Engineer: The target is a Toprim domain-containing protein: MTRDSFHGIGRGSSNAEERWHQAAQALAGARLRNRKANAVVLVEGRRDREALEGLGFSGPIEVLNRGWPVDDVLVFLVETYGRRSQVDRGPSVIVLMDWDRTGGRLQANIRRNLESLDVGFDEQLRSVLMRCLKPETRVVEGLSGLVDVLGPLVDMYDD

The starting design is a 94-residue minibinder: MSERALRLLEELVRRRVPDPERRERIIRRLRAVSGSPRFDSVAFAAYEMIERSGGGGVLEVIAKLRRIAAKYEKKDPAKAEALRILAREFEALR

Folding the sequences together gives this model.
Amino acid sequence: MTRDSFHGIGRGSSNAEERWHQAAQALAGARLRNRKANAVVLVEGRRDREALEGLGFSGPIEVLNRGWPVDDVLVFLVETYGRRSQVDRGPSVIVLMDWDRTGGRLQANIRRNLESLDVGFDEQLRSVLMRCLKPETRVVEGLSGLVDVLGPLVDMYDD
Amino acid sequence: MSERALRLLEELVRRRVPDPERRERIIRRLRAVSGSPRFDSVAFAAYEMIERSGGGGVLEVIAKLRRIAAKYEKKDPAKAEALRILAREFEALR
Repeated sequence: MTRDSFHGIGRGSSNAEERWHQAAQALAGARLRNRKANAVVLVEGRRDREALEGLGFSGPIEVLNRGWPVDDVLVFLVETYGRRSQVDRGPSVIVLMDWDRTGGRLQANIRRNLESLDVGFDEQLRSVLMRCLKPETRVVEGLSGLVDVLGPLVDMYDD
Repeated sequence: MSERALRLLEELVRRRVPDPERRERIIRRLRAVSGSPRFDSVAFAAYEMIERSGGGGVLEVIAKLRRIAAKYEKKDPAKAEALRILAREFEALR
């Protein structure tokens, strides 16, 4: 962790240390599904994809910002990845927009459209990152600056 | 950085290694590799996994530390060596 030290291990961890570990656990879980279950991560742009690739997301990552209407991108996701993962029967799409105000509105719009398309989608990764990493970054591409700390920690929680 | 993560590892060593001279040798080696936030966060995760398992996961933690060390061998040889030292000291807790 940055200047922040581990606090309260075995006696109640500090919120800062606990936040990093929770974020790493959520990233490890999503990364496993992305790598092994063909769970596509939907992000806004190319730099967001690069940040996830830097954290070892080697499965499918699709960008929203490709010059298409949002509805067309979502139909493409359904046609390409299905409504559910054919590997683990879980959500086929992990929706990961930024966790600032604009990103939140975009996330909600995508949620409504995926619900109307009967697509299984996961918002837990975004929810955990927002709760745990908001002091560090409010945008997905900001994870690139945290790779040196997060990468090894995600690998520790990897199964 | 986290003298706290180091203190927790020292507590673990004191609980699991009763010989005072061996304890101090292990603690000295842990202190020599501590001080990097990236190392300390991994050490914390390793401690948590061992404590949560009641000690049953020590072999798994050692294996993970060695795998991560291999990943960093070219990018950051000093970090890789520190992770290997940590794995070696956790073998003393088996």

How does it sit?

Analyst: Every structure and binding effect here is computed, not measured. The binder's helices 3 and 4 lie against the target's last helix. Binder residues Val42, Ala45, Met49, Lys64, Leu65 and Ile68 surround target Met156, while Val42 and Tyr72 cover target Pro152 and Phe44 meets target His21. Binder Arg38, Lys71 and Lys64 form salt bridges with target Asp148, Asp155 and Asp159, respectively.

Engineer: Tell me whether editing the binder with Glu48Gln and Phe90Leu leaves it binding better or worse than the start.

Analyst: Better, by prediction. Binder Glu48, on helix 3, has no steady contact, whereas Gln48 hydrogen-bonds to target Tyr157. Position 90, on helix 5, has no steady contact either way. The pose shifts, adding a salt bridge from binder Arg4 to target Glu18 and a backbone hydrogen bond between binder Ser41 and target His21. Neither edit can take sole credit, and both carry forward in the current lead.

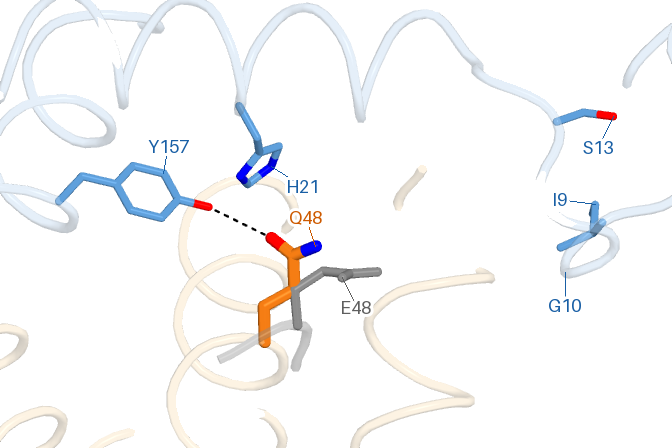
Glu48Gln, with the old side chain gray, the new one orange, and target residues including His21 and Tyr157 blue. Throughout, dashed lines are the polar contacts of just the one model drawn; the text goes by what most predictions agree on, which may be fewer bonds.

Engineer: Would Lys64Glu be a gain or a loss for binding?

Analyst: A large predicted loss. Binder Lys64, on helix 4, hydrogen-bonds to the backbone of target Met156 and Asp158, and this candidate has no reliable pose. Glutamate cannot donate those bonds, and the target's acidic tail probably repels it.

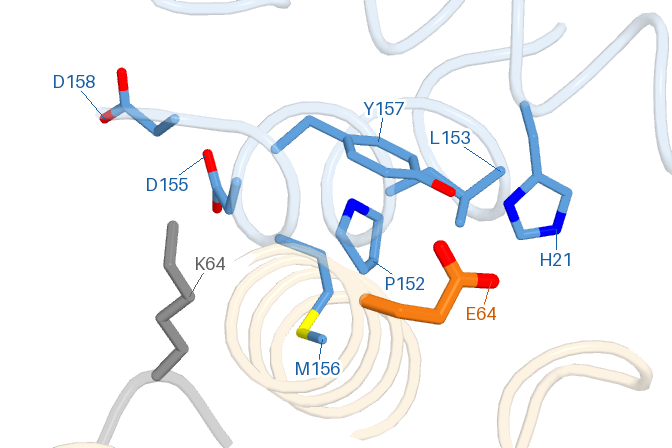
Lys64Glu laid onto the earlier pose, with target Asp155, Met156 and Asp158.

Engineer: Does Ala45His weaken or strengthen the association?

Analyst: It is predicted to weaken it sharply. Binder Ala45, on helix 3, nestles against target Met156 and Tyr157. With histidine no convincing complex emerges, which suggests there is too little room for a ring.

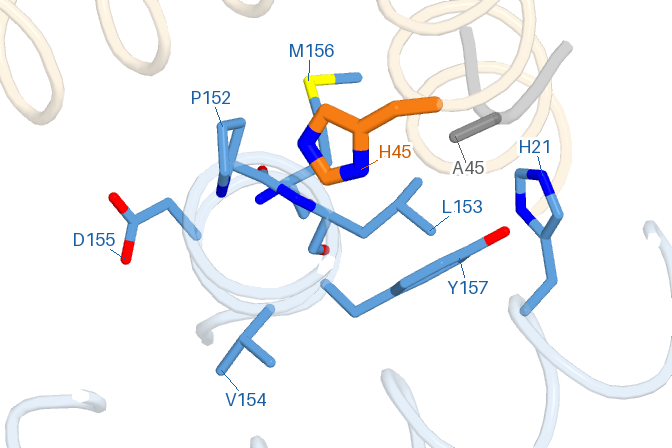
Ala45His overlaid on the earlier pose, with target Met156 and Tyr157.

Engineer: Up, down or flat: how does Leu65Phe affect binding?

Analyst: Far down, as modelled. Binder Leu65, on helix 4, touches target Met156, and the phenylalanine candidate cannot be placed with confidence. A broader, stiffer side chain may fit less well beside the methionine.

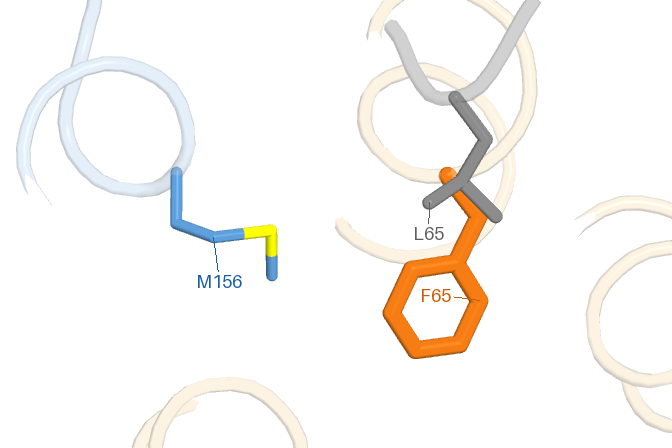
Leu65Phe beside target Met156.

Engineer: Is Ala45Trp better or worse than the current lead?

Analyst: Far worse, by prediction. Alanine's close fit against target Met156 and Tyr157 gives way to an uncertain pose. Tryptophan is hydrophobic, but probably much too large for that space.

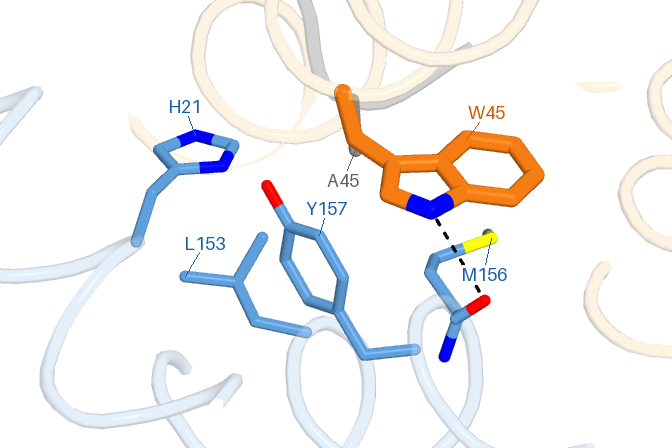
Ala45Trp with target His21, Leu153, Met156 and Tyr157.

Engineer: Would Met1Ser be a gain or a loss?

Analyst: A large computed loss. In the current lead, Met1 at the binder's tip rests against target Glu17, and with serine no dependable pose remains. That peripheral contact does not readily explain so large an effect.

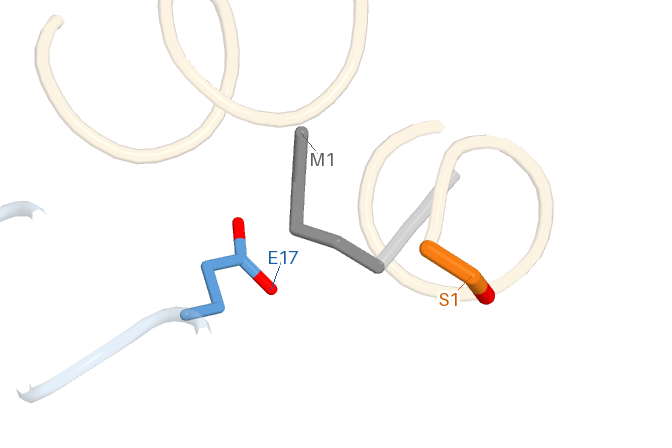
Met1Ser laid onto the earlier pose, with target Glu17.

Engineer: Do Phe44Val and Ala46Thr together weaken or strengthen the association?

Analyst: They weaken it greatly in the prediction. On binder helix 3, Phe44 lies against target Glu17 and His21, while Ala46 only grazes target Met156. The candidate's placement is unresolved. Valine may lack the ring's reach, or two beta-branched residues may strain the helix, but the edits cannot be separated.

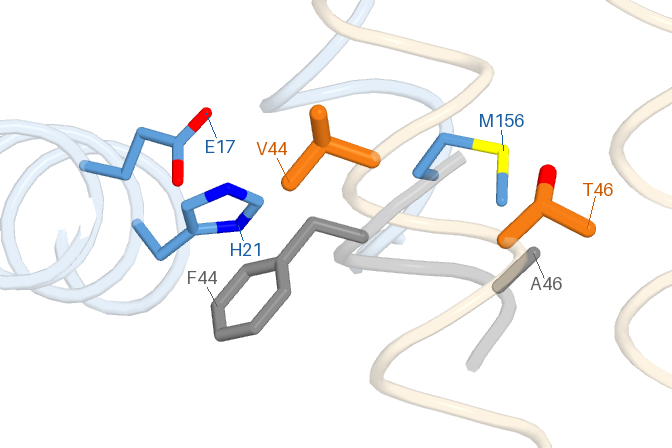
Phe44Val and Ala46Thr with target Glu17, His21 and Met156.

Engineer: Up, down or flat for Lys64Arg with Ile68Gly?

Analyst: Steeply down, as computed, with no trustworthy pose. Both sit on binder helix 4. Arginine keeps Lys64's charge but may not reproduce its bonds to the target backbone. Glycine removes the side chain covering target Pro152, Asp155 and Met156, and tends to loosen helices. Either could be responsible.

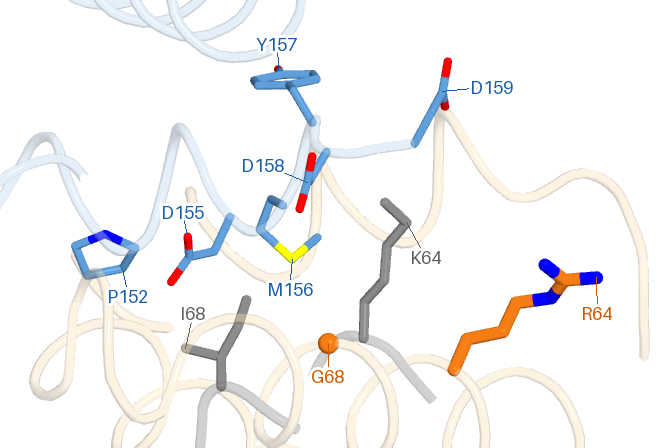
Lys64Arg and Ile68Gly overlaid on the earlier pose, with target Pro152, Asp155, Met156 and Asp158.

Engineer: Tell me whether Met1Tyr with Val42Leu binds better or worse.

Analyst: Worse, by prediction. Binder Tyr1 lacks methionine's contact with target Glu17, while Leu42, on helix 3, touches target Pro152 and Met156 just as valine does. The cost might lie in the missing contact or in leucine's different shape.

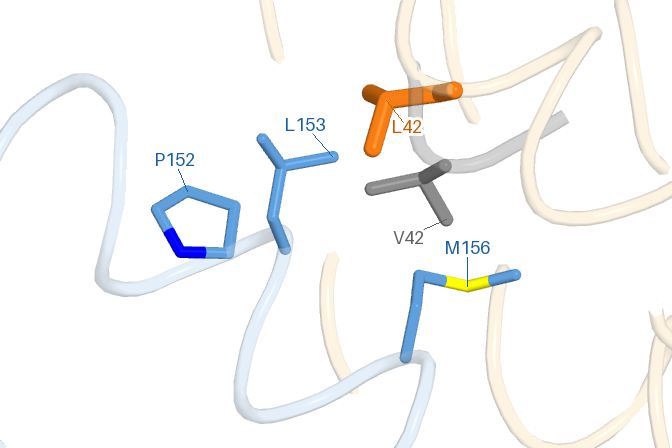
Val42Leu with target Pro152, Leu153 and Met156.

Engineer: Would Ile68Ala with Lys79Arg be a gain or a loss?

Analyst: A large modelled loss. Binder Ile68 covers target Pro152, Asp155 and Met156, whereas Lys79, on helix 5, just brushes target Asp148 and Pro152. The candidate has no clear docking position. Shrinking residue 68 is again a plausible cause, though again it comes with another edit.

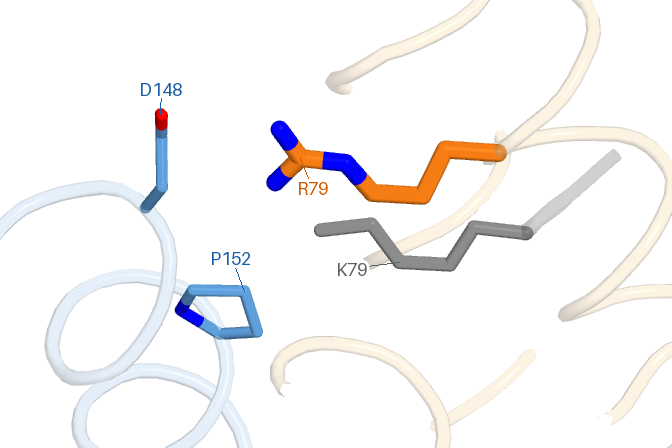
Lys79Arg with target Asp148 and Pro152.

Engineer: Does Ala45Thr weaken or strengthen the association?

Analyst: It is expected to weaken it severely. Even this modest enlargement leaves no reliable pose. Taken with histidine and tryptophan, it suggests that the space against target Met156 and Tyr157 holds little more than alanine's methyl group.

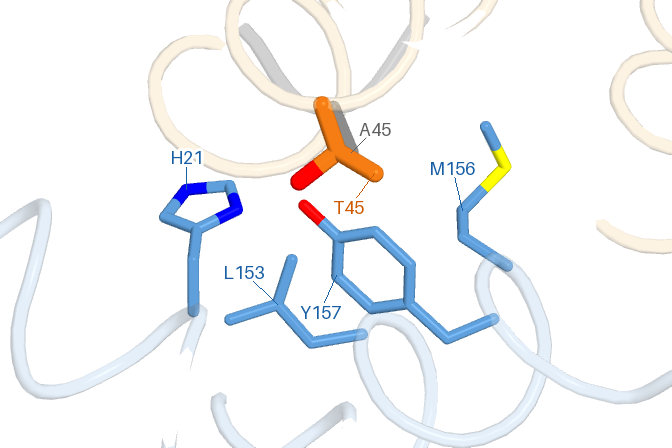
Ala45Thr laid onto the earlier pose, with target Met156 and Tyr157.

Engineer: Up, down or flat for Lys79Phe?

Analyst: Far up, by prediction. Where lysine only skims target Asp148 and Pro152, binder Phe79 settles against Pro152. Aromatic faces pair well with proline rings, which may explain the gain. Binder Arg38 now also reaches that proline, and binder Ser2 hydrogen-bonds to target Glu17. This candidate becomes the current lead.

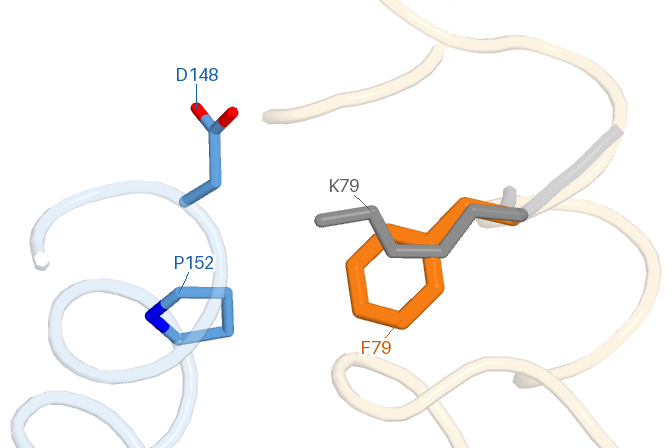
Lys79Phe with target Asp148 and Pro152.

Engineer: Is Ser2Arg with Leu65Phe better or worse than that lead?

Analyst: Worse, as modelled. Ser2, in the binder's opening loop, touches target Gly12 and bonds to Glu17, but Arg2 finds no steady partner, although binder Met1 regains target Glu17. Binder Phe65 still contacts target Met156, so the ring can be accommodated here, if perhaps imperfectly. Each edit's share is unclear.

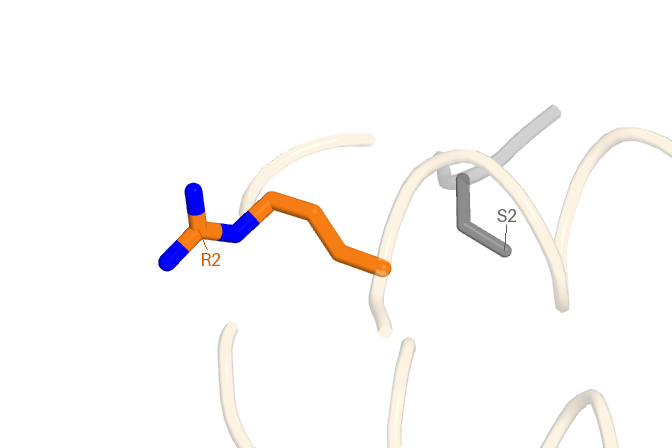
Ser2Arg with the old binder laid onto the new pose, and no target residue near enough to draw.

Engineer: Would Phe79Leu be a gain or a loss?

Analyst: A predicted loss. Leucine still touches target Pro152, but binder Arg38 loses that proline and its salt bridge to target Asp148, gaining target Val149 instead. The bridge from binder Arg4 to target Glu18 also goes. Hydrophobicity alone seems not to replace the flat ring.

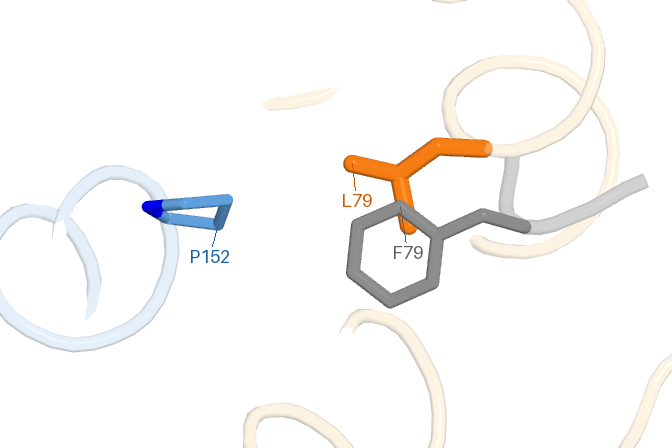
Phe79Leu beside target Pro152.

Engineer: Does Tyr72Met weaken or strengthen the association?

Analyst: It weakens it, as computed. Binder Tyr72, on helix 4, leans on target Pro152, while Met72 makes no lasting contact. Binder Ile68 picks up the proline, but the polar links from binder Ser2, Arg4 and Arg38 to target Glu17, Glu18 and Asp148 are lost. A ring here may help hold the whole pose.

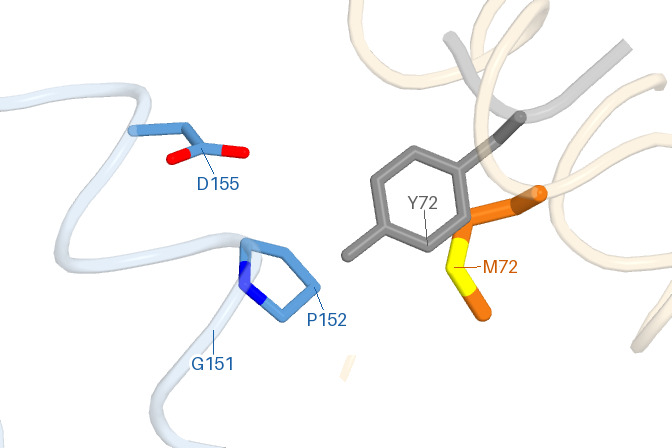
Tyr72Met with target Gly151, Pro152 and Asp155.

Engineer: Up, down or flat for Val42Ile with Phe79Leu?

Analyst: Down, in the prediction. Binder Ile42 keeps valine's contacts with target Pro152 and Met156, but Leu79 has no steady hold on the proline. Binder Arg38 again trades its bridge to target Asp148 for contact with Val149. Phe79Leu is unfavorable alone, so isoleucine's own effect is uncertain.

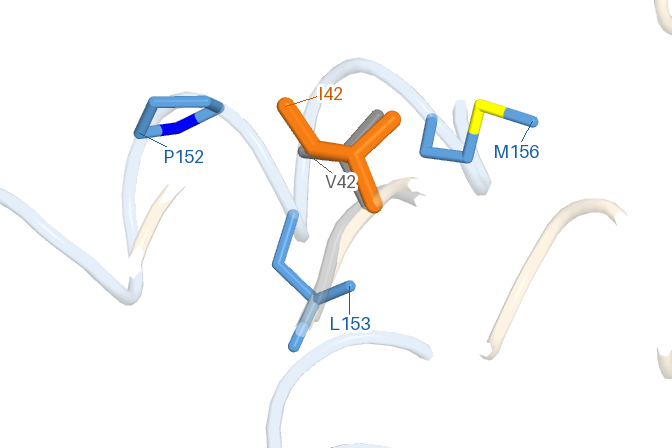
Val42Ile with target Pro152, Leu153 and Met156.

Engineer: Tell me whether Phe44Tyr with Lys64Glu binds better or worse.

Analyst: Far worse, by prediction. Binder Tyr44 keeps target Glu17 but loses His21. Binder Glu64 gives up lysine's backbone bonds and only grazes target Asp155, Met156 and Asp158, although binder Arg67 gains a bond to the Asp155 backbone. This agrees with Lys64Glu alone, but tyrosine may contribute.

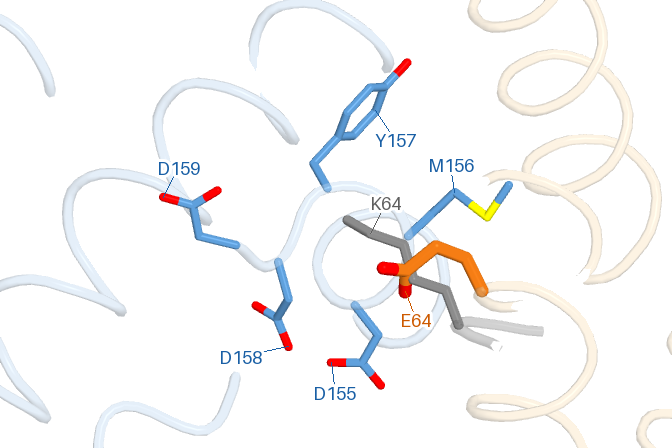
Lys64Glu with target Asp155, Met156, Asp158 and Asp159.

Engineer: Would Pro37Arg with Asp40Arg be a gain or a loss?

Analyst: A modelled loss. On binder helix 3, Pro37 brushes target Ile9 and Val149, and Asp40 has no steady contact. Arg37 rests on target Val149, and Arg40 just reaches target Glu17. These contacts do not explain the drop, though arginines flanking binder Arg38 might repel one another.

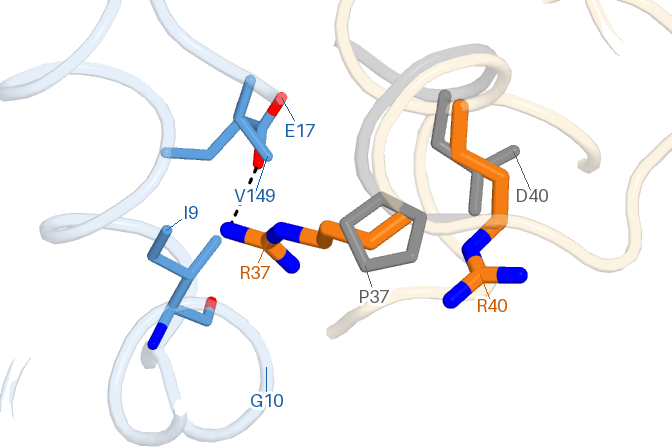
Pro37Arg and Asp40Arg with target Ile9, Gly10, Glu17 and Val149.

Engineer: Which candidate is best overall?

Analyst: The one carrying Glu48Gln, Phe90Leu and Lys79Phe, which is predicted to bind far better than the start and has a confidently modelled interface: MSERALRLLEELVRRRVPDPERRERIIRRLRAVSGSPRFDSVAFAAYQMIERSGGGGVLEVIAKLRRIAAKYEKKDPAFAEALRILARELEALR

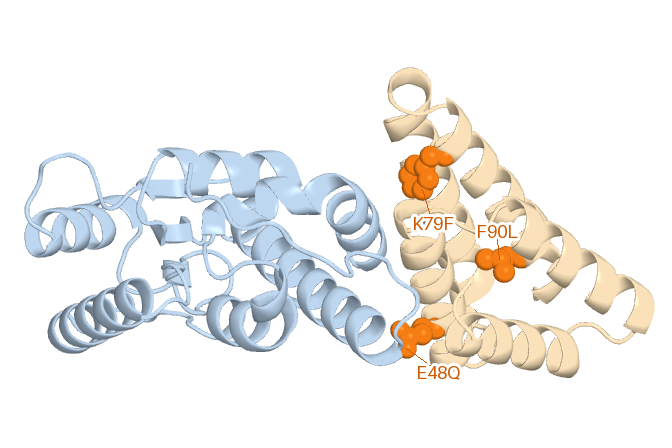
The whole final complex, with the target pale blue, the binder pale orange, and side chains that differ from the start as orange spheres.

Engineer: What does this target want from a binder?

Analyst: The predictions favor a closely fitted nonpolar surface around target Met156, built from binder Val42, Met49, Leu65 and Ile68, with a small alanine at 45. They favor aromatic rings at binder positions 72 and 79 against target Pro152, and probably phenylalanine at 44 against target His21. The evidence for 42, 44 and 68 comes only from paired edits, and Met49 is untested.

Around that core, they favor binder Lys64 donating hydrogen bonds to the backbone of the target's tail. The best candidate also meets target acids with Ser2, Arg4, Arg38 and Lys71. On the binder, the predictions argue against enlarging 45 or 65, placing an acid at 64, trimming Met1 to serine, putting arginines at both 37 and 40, or exchanging the rings at 72 and 79 for flexible chains.